# Reading an antibody interface on Kbp

The target is Kbp, a potassium binding protein from Enterobacteriaceae. Its site comprises a helix, the loop that follows, neighboring strands and the acidic end of the chain.

Target sequence: MGNIAGISSVDDQVKTTTPAAESQFYTVKSGDTLSAISKQVYGNANLYNKIFEANKPMLKSPEKIYPGQVLRIPEE

Starting antibody Fv: VH: QITLKESGPTLVKPTQTLTLTCTFSGFSLNDIEVAVSWIRQPPGKALEWLASIRRNDKKRYNPSLKSRLTVTKDTSKNQVVLTMTNMDPVDTATYYCARIYGTALDYWGQGTLVTVSS VL: DIQMTQSPSSLSTSVGDRVTITCRASQDIEKFVAWYQQKPGKAPKLLIYDATKLQSGVASRFSGSGSGTDFTFTISSLQPEDVATYFCQQDFGGSLTFGQGTKLEIK

Computed backbone of the complex, before any changes:
């Protein structure tokens, strides 16, 4: 059912079943900054912007993160 | 209860390859916040980081030693393996494996002394 | 590579004294400094992480402060069991580096 296309047509948007994407989430804890999260999940605080860009538009700026938000953590 | 333990040879001849295994329990390398690291310490000297490995096979190496180091993992056995090629007497040190959780090395193995001598 | 310059290299002082050890990073590393205690023949033990946070099970006489490039580790009142070598360590950008250590002795 349902398509798009070319919208046209089809569902396809085709969903991928690639497992790697499914394991890459982090829930913001009290006191976190994006650089601290980047250090925790990549071992490198300098990669925080990669996390920011992957979570737009939910995140409006790198400084505005709040406990409980679930962030997608892209591959390095 | 989190533990790590280093195993492997304690005496190696110059030019040989050292292989050390870290066997750990009480945590998983599949945790996004976890890494396992290898650190060494020559007698009476400072600690020197060698390598770290995370989930998704992401590896990091000390740049000054990178050409001699390989770190691998077997998550199903809770093991991390360090290989260091072309050993020399200056590589005589205690070798540790340790866990990074979040931001620091919070659990360490007891260490194993590796002597490189003819 | 981010270098950690630790001072002093050795320190001899009396039980009950306040001990201060410093580390300076070669670049801004925010708060990403840890401090370790190592007794002879033993693995290092984590005392302080994120510059200021006390690891679980560590005595409250140990503390840390600083951010950016200058970091301080303090023992508020030295005890006999605190004789050890102390190391700072940074883990900001994916390569870990340690200070050269401070050997602490009692007079």
């Amino acid at each position: 059912m349902g398509n798009i296309a070319g919208i046209s047509s089809v569902d396809d948007q085709v969903k991928t079943t690639t497992p790697a994407a499914e394991s890459q989430f982090y829930t913001v804890k009290s006191g976190d900054t994006l650089s601290a999260i980047s250090k925790q999940v990549y071992g490198n605080a300098n990669l925080y912007n990669k996390i920011f860009e992957a979570n737009k538009p939910m995140l409006k700026s790198p400084e505005k993160i709040y406990p409980g938000q679930v962030l997608r953590i892209p591959e390095e | 209860q989190i533990t790590l333990k280093e195993s492997g040879p304690t005496l190696v001849k110059p030019t040989q390859t050292l292989t050390l295994t870290c066997t750990f329990s009480g945590f998983s390398l599949n945790d996004i916040e976890v890494a396992v690291s290898w650190i060494r310490q020559p007698p009476g000297k400072a600690l020197e980081w060698l390598a770290s490995i995370r989930r998704n096979d992401k590896k990091r190496y000390n740049p000054s030693l990178k050409s001699r180091l390989t770190v691998t993992k077997d998550t199903s056995k809770n093991q991390v393996v360090l290989t260091m090629t072309n050993m020399d007497p200056v590589d005589t040190a205690t070798y540790y494996c340790a866990r990074i959780y979040g931001t620091a090395l919070d659990y360490w193995g007891q260490g194993t002394l590796v002597t490189v001598s003819s | 590579d981010i270098q950690m310059t630790q001072s002093p290299s050795s320190l001899s002082t009396s039980v009950g004294d306040r001990v201060t050890i410093t580390c300076r990073a070669s670049q801004d590393i925010e708060k990403f400094v840890a401090w370790y205690q190592q007794k002879p023949g033993k693995a290092p033990k984590l005392l302080i992480y994120d510059a200021t946070k006390l690891q679980s099970g560590v005595a409250s006489r140990f503390s840390g402060s600083g951010s950016g490039t200058d970091f301080t580790f303090t023992i508020s009142s030295l005890q006999p069991e605190d004789v050890a070598t102390y190391f700072c360590q940074q883990d900001f950008g994916g390569s870990l580096t340690f200070g050269q250590g401070t050997k602490l002795e009692i007079k």

All binding effects and structures here come from computer prediction, not laboratory measurement. Binder residues are marked HC (heavy chain) or LC (light chain), and unmarked residues are Kbp's. Numbering is sequential along each chain. Each step mutates the parent, the best design so far, which is replaced only by an improvement.

## The light chain loops and their heavy chain neighbors

Step 1. LC Gly94 makes a backbone-to-backbone hydrogen bond with Gly43. Does LC Gly94→Ser cost anything in binding?

Result: Yes, predicted binding drops. The serine only grazes Asn44, the Gly43 bond disappears, and LC Gly93 loses its bond to Asn44. Glycine may allow a backbone shape that other residues adopt less easily.

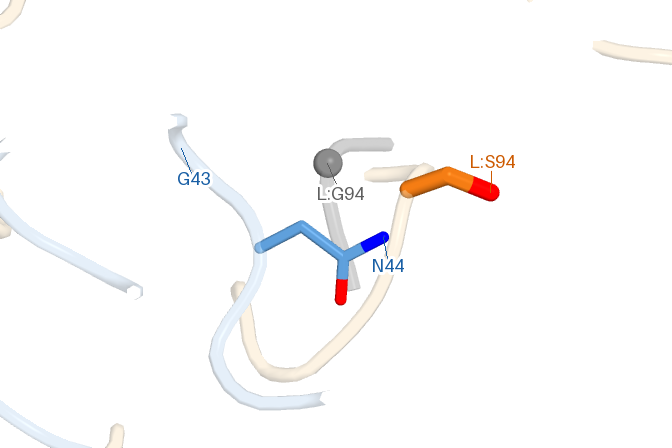
LC Gly94→Ser, with the old residue gray, the new one orange, and target Gly43 and Asn44 blue. Throughout, dashed lines are the polar contacts of just the one model drawn; only those that persist from model to model count as bonds in the text.

Step 2. LC Asp91 holds Lys39 through a salt bridge, packing and a backbone hydrogen bond. Before LC Asp91→Tyr goes on the order sheet, does it hurt binding?

Result: Yes, modelled binding suffers. Tyrosine keeps the packing and backbone bond but cannot pair charges. LC Gly93 switches its bond from Asn44 to Lys39, and LC Gly94 releases Gly43, suggesting that the ring also disturbs the loop.

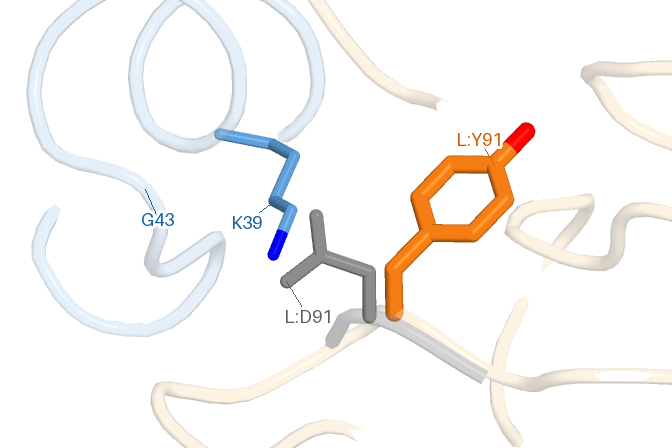
LC Asp91→Tyr beside target Lys39 and Gly43.

Step 3. HC Ile32 rests on Val41 and Ile73, while the backbones of LC Phe92, LC Gly93 and LC Gly94 bond to Ala45, Asn44 and Gly43, respectively. Evaluate HC Ile32→Leu with LC Phe92→Thr, LC Gly93→Asn and LC Gly94→Asp: better binder, worse or equivalent?

Result: A worse binder, as predicted by the model. Leucine adds contact with Gln24, but threonine keeps only the backbone bond to Ala45, without the ring's packing. The Asn44 and Gly43 bonds vanish. The light chain losses may be responsible, though no mutation is isolated.

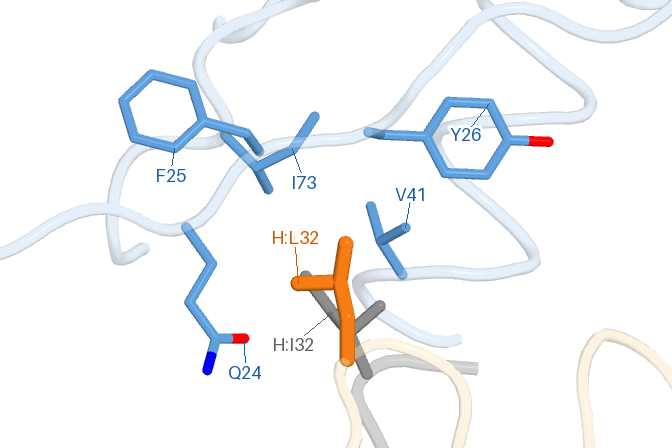
HC Ile32→Leu among target Gln24, Val41 and Ile73.

Step 4. HC Arg60 bonds to the Tyr42 backbone and forms a salt bridge with Glu76. Does HC Arg60→Lys cost any binding?

Result: Yes, computed binding weakens. Lysine bonds to the Gly43 backbone instead, and the light chain's bonds to Gly43 and Asn44 go. Positive charge alone seems insufficient: arginine's branched tip can engage several partners at once.

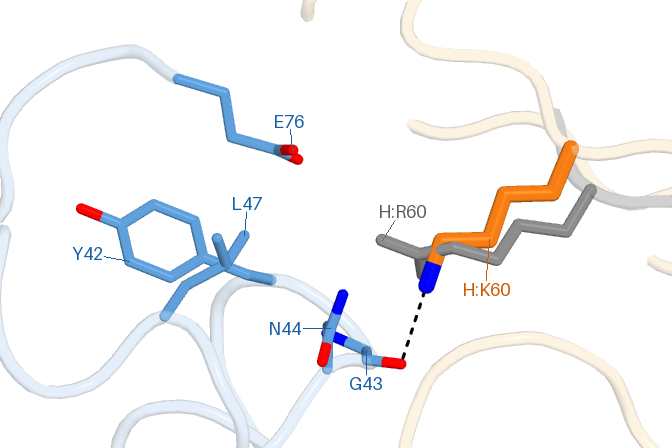
HC Arg60→Lys near target Tyr42, Gly43 and Glu76.

Step 5. The parent retains LC Gly94, bonded to Gly43. Would ordering LC Gly94→Leu hurt binding?

Result: Yes, binding is predicted to suffer. Leucine lies against Asn44, but the Gly43 bond is lost, as are those from HC Arg60 to Tyr42 and LC Gly93 to Asn44. The added packing apparently fails to compensate.

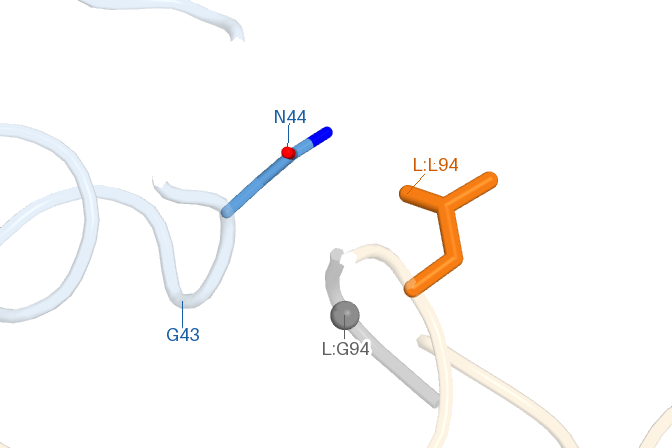
LC Gly94→Leu beside target Gly43 and Asn44.

## The helix face and its flanks

Step 6. HC Ile32 touches Val41 and Ile73, and HC Glu33 pairs with Lys29. LC Phe32 covers Ala36, Lys39 and Ala45, and LC Phe92 holds Ala45. Evaluate HC Ile32→Val, HC Glu33→Tyr, LC Phe32→Trp and LC Phe92→Gly together: better, worse or equivalent?

Result: A far worse predicted binder. No reliable bound arrangement emerges, so contacts cannot explain the loss.

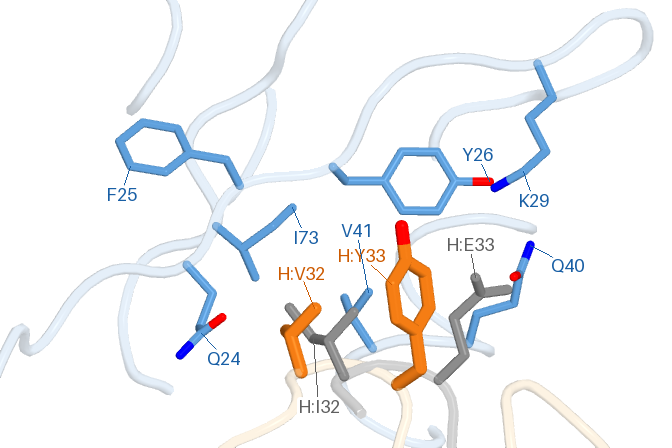
HC Ile32→Val and HC Glu33→Tyr with target Lys29, Gln40, Val41 and Ile73.

Step 7. The LC Phe32 ring lies across Ala36, Lys39 and Ala45. Does LC Phe32→Met cost anything in binding?

Result: No, it gains predicted binding and becomes the parent. Methionine keeps Lys39 and Ala45. HC Glu33 gains a hydrogen bond and packing with Gln40, and HC Arg54 meets Gly43, although LC Gly93 loses its Asn44 bond. A flexible side chain may let the heavy chain settle closer.

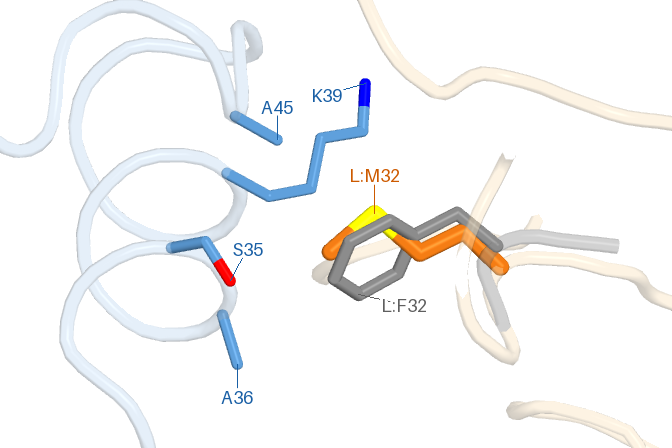
LC Phe32→Met with target Ser35, Ala36, Lys39 and Ala45.

Step 8. HC Glu33 now pairs with Lys29, touches Tyr26, and both packs against and bonds to Gln40. Before HC Glu33→Gln is ordered, does it hurt binding?

Result: No, it helps in the model and is carried forward. Glutamine keeps only a hydrogen bond to Gln40. HC Thr103 gains Gln40 packing and a backbone bond to Lys39, while LC Asp91 loses its own backbone bond there and HC Arg54 leaves Gly43. The salt bridge seems dispensable, perhaps because a neutral amide is easier to bury.

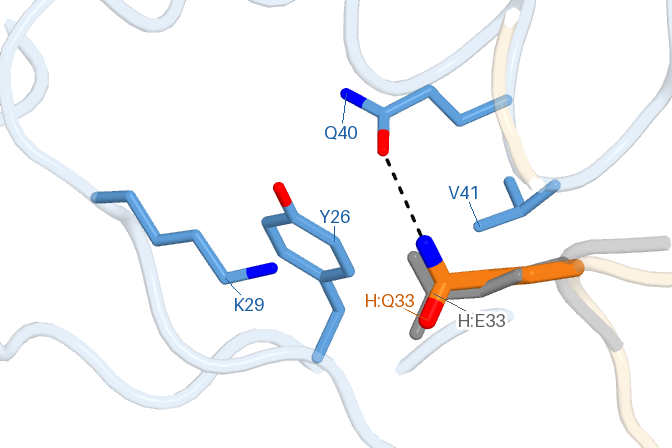
HC Glu33→Gln near target Tyr26, Lys29 and Gln40.

Step 9. LC Gly94 still bonds to the Gly43 backbone. Evaluate LC Gly94→Thr: better, worse or equivalent?

Result: Worse, by prediction. Threonine loses that bond and merely brushes Asn44, so it seems to offer little in exchange.

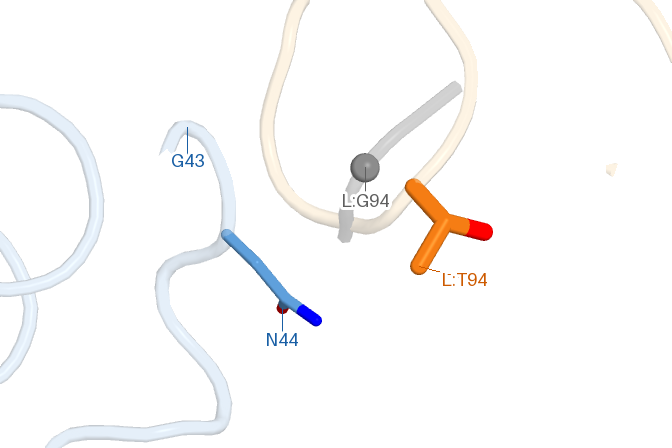
LC Gly94→Thr beside target Gly43 and Asn44.

Step 10. HC Ile32 sits against Gln24, Val41 and Ile73. Does HC Ile32→Phe carry a binding cost?

Result: Yes, computed binding falls. The ring misses Ile73, HC Arg55 leaves Gln24, and HC Thr103 loses its Lys39 bond and Gln40 packing, though LC Asp91 regains its backbone bond. The extra bulk probably shifts the fit in this parent.

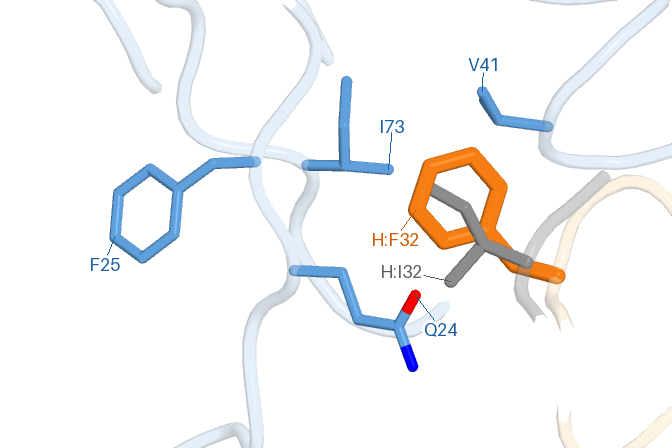
HC Ile32→Phe among target Gln24, Phe25, Val41 and Ile73.

Step 11. LC Asp91 leans on Lys39 and pairs with its charge. Before LC Asp91→Asn joins the order, does it hurt binding?

Result: Yes, expected binding suffers. Asparagine keeps the packing and adds a backbone bond to Lys39, but the salt bridge goes. LC Gly94 also releases Gly43, and HC Thr103 leaves Gln40. Together these losses plausibly outweigh the gain.

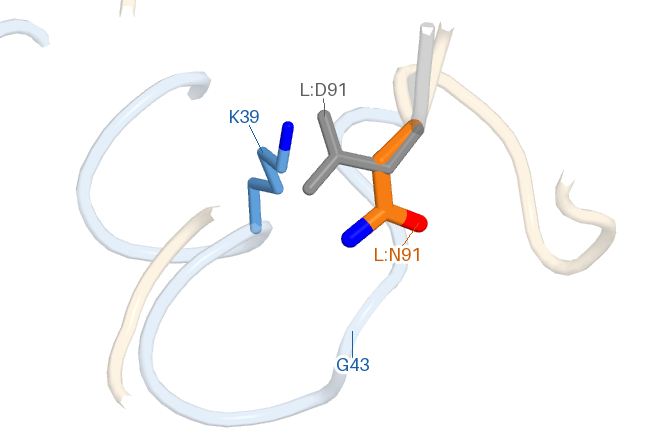
LC Asp91→Asn beside target Lys39 and Gly43.

## The acidic end and the helix center

Step 12. HC Ile32 contacts Gln24, Val41 and Ile73, and HC Arg55 touches Gln24 and pairs with Glu75. LC Met32 spans Ser35, Ala36, Lys39 and Ala45, and LC Asp91 pairs with Lys39. Evaluate HC Ile32→His, HC Arg55→Tyr, LC Met32→Asp and LC Asp91→Ser together: better, worse or equivalent?

Result: Far worse in the model, which cannot place the antibody with confidence. Removing charge pairs while making nonpolar contacts polar could be the cause, but individual effects are unknown.

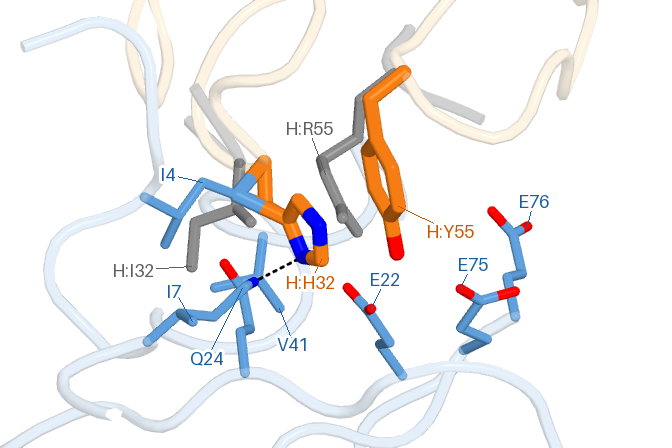
HC Ile32→His and HC Arg55→Tyr with target Glu22, Gln24, Val41 and Glu75.

Step 13. HC Ile32 and LC Met32 sit as before. HC Arg54 bonds to the Gln40 backbone and rests on Tyr42, while HC Arg60 links Tyr42 and Glu76. Does combining HC Ile32→Phe, HC Arg54→Phe, HC Arg60→Asn and LC Met32→Arg cost binding?

Result: Yes, the predicted loss is large, and the complex is too uncertain to read. Missing arginine bonds and a positive charge near Lys39 are possible contributors.

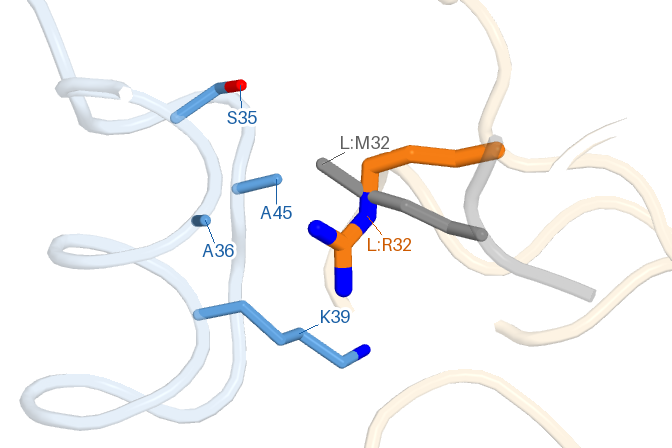
LC Met32→Arg with target Ser35, Ala36, Lys39 and Ala45.

Step 14. LC Gly93 now only skims Gly43, Asn44 and Asn46. Would ordering LC Gly93→Asn hurt binding?

Result: No, it is predicted to be essentially neutral, and the parent stays. Asparagine lightly touches the same residues plus Ala45, suggesting there is room but little to grip.

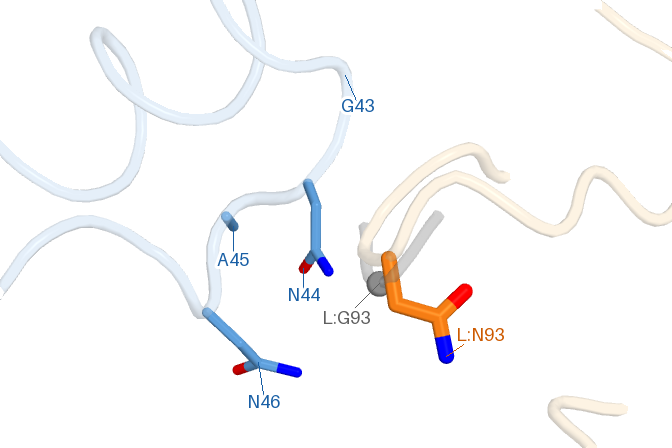
LC Gly93→Asn near target Gly43, Asn44, Ala45 and Asn46.

Step 15. HC Thr103 touches Gln40 and bonds through its backbone to Lys39. Evaluate HC Thr103→Ile: better, worse or equivalent?

Result: Equivalent in computed binding, so threonine remains. Isoleucine preserves these contacts and adds packing against Lys39. The hydroxyl appears unnecessary here, as a backbone bond does not require it.

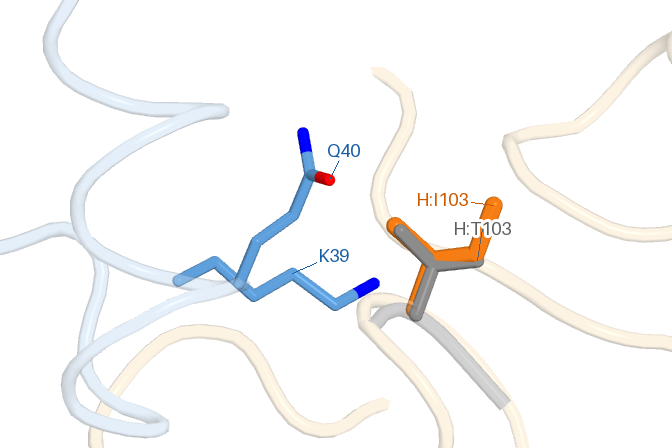
HC Thr103→Ile beside target Lys39 and Gln40.

## Both chains around Lys39 and Gln40

Step 16. HC Ile32 meets Gln24, Val41 and Ile73, and HC Thr103 meets Lys39 and Gln40. LC Asp91 pairs with Lys39, and LC Gly94 bonds to Gly43. Does combining HC Ile32→Phe, HC Thr103→Ser, LC Asp91→Asn and LC Gly94→Thr cost binding?

Result: No, predicted binding improves, and this becomes the parent. Phenylalanine reaches Gln24, Val41 and Ile73, serine rests on Lys39, asparagine bonds to Lys39 through backbone and side chain, and threonine packs against Asn44. HC Gln33 now holds Gln40 by packing and a backbone bond, and HC Arg54 regains Gly43.

Three of these mutations are predicted to hurt when made alone, so their effects seem to depend on one another. The smaller serine might make room for a shared adjustment, but it is never tested separately.

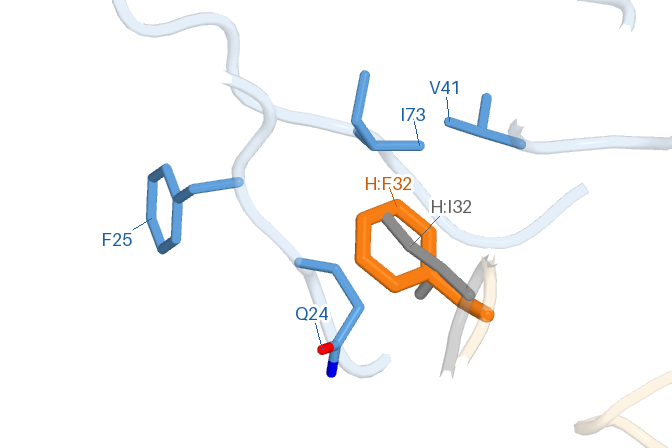
HC Ile32→Phe among target Gln24, Phe25, Val41 and Ile73.

Step 17. HC Gln33 contacts Tyr26 and Gln40, HC Asn56 bonds to Glu75, and HC Arg60 holds Tyr42, Gly43 and Glu76. LC Met32 covers the helix and Ala45. Before they are ordered, do HC Gln33→Lys, HC Asn56→Arg, HC Arg60→His and LC Met32→Phe together hurt binding?

Result: Yes, modelled binding suffers greatly. The new arginine pairs with Glu22 and Glu75, but lysine sits near the like-charged Lys29, histidine scarcely reaches Tyr42, and the light chain ring misses Ser35. HC Phe32 also loses Ile73, HC Arg54 its Gln40 bond and HC Arg55 its Glu22 salt bridge. Repulsion and lost anchoring probably contribute, in unknown shares.

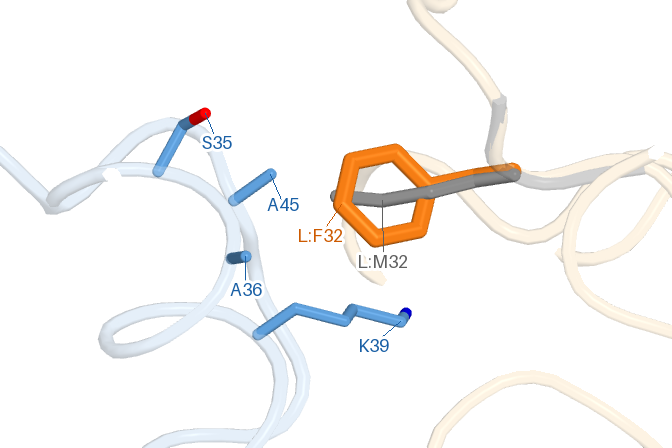
LC Met32→Phe with target Ser35, Ala36, Lys39 and Ala45, the old binder laid onto the new pose.

Step 18. HC Tyr101 lies against Gln40. Evaluate HC Tyr101→Thr: better, worse or equivalent?

Result: A worse predicted binder. Threonine hardly reaches Gln40, and the bonds from HC Gly102 to Gln40 and HC Arg60 to Gly43 disappear. The ring likely supports its neighbors as well as touching the target.

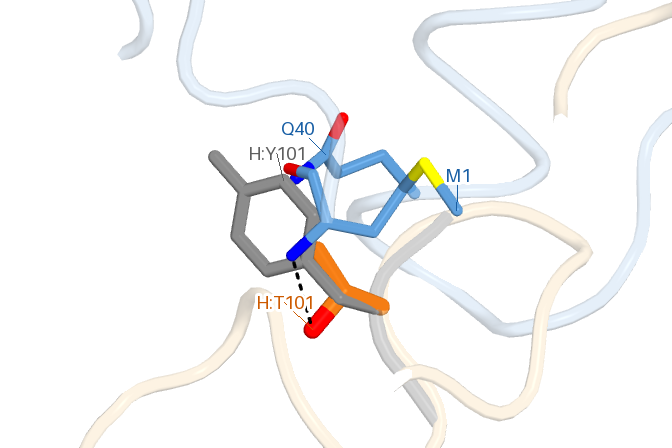
HC Tyr101→Thr with target Met1 and Gln40, the old binder laid onto the new pose.

## The whole interface

The best design comes from step 16. It is predicted to bind far better than the start, with a confidently modelled interface. It carries HC Ile32→Phe, HC Glu33→Gln, HC Thr103→Ser, LC Phe32→Met, LC Asp91→Asn and LC Gly94→Thr.

Final sequence: VH: QITLKESGPTLVKPTQTLTLTCTFSGFSLNDFQVAVSWIRQPPGKALEWLASIRRNDKKRYNPSLKSRLTVTKDTSKNQVVLTMTNMDPVDTATYYCARIYGSALDYWGQGTLVTVSS VL: DIQMTQSPSSLSTSVGDRVTITCRASQDIEKMVAWYQQKPGKAPKLLIYDATKLQSGVASRFSGSGSGTDFTFTISSLQPEDVATYFCQQNFGTSLTFGQGTKLEIK

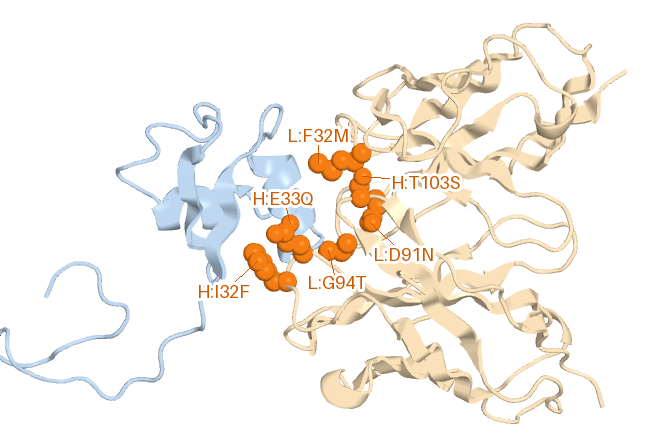
The final complex, with Kbp pale blue, the binder pale orange and side chains that differ from the start as orange spheres.

On the helix, the predictions favor flexible, nonpolar LC Met32 over Lys39 and nearby Ala45, with neutral HC Gln33 and aromatic HC Tyr101 at Gln40. Beside it, they favor a hydrophobic residue at HC 32 that reaches both Val41 and Ile73. LC 91 should offer Lys39 a charge partner or a side-chain hydrogen bond.

The favored design meets acidic Glu22, Glu75 and Glu76 with basic HC Arg55, HC Lys58 and HC Arg60, and holds the target's backbone through HC Arg54, HC Arg60 and LC Phe92. Of these, only HC Arg60 is tested alone, and even lysine falls short there.

The predictions discourage shrinking HC Tyr101 and, less certainly, placing positive charge near Lys29 or Lys39. They also discourage replacing LC Gly94 or LC Asp91 in isolation: LC Thr94, LC Asn91 and HC Phe32 are favored only as a set with HC Ser103.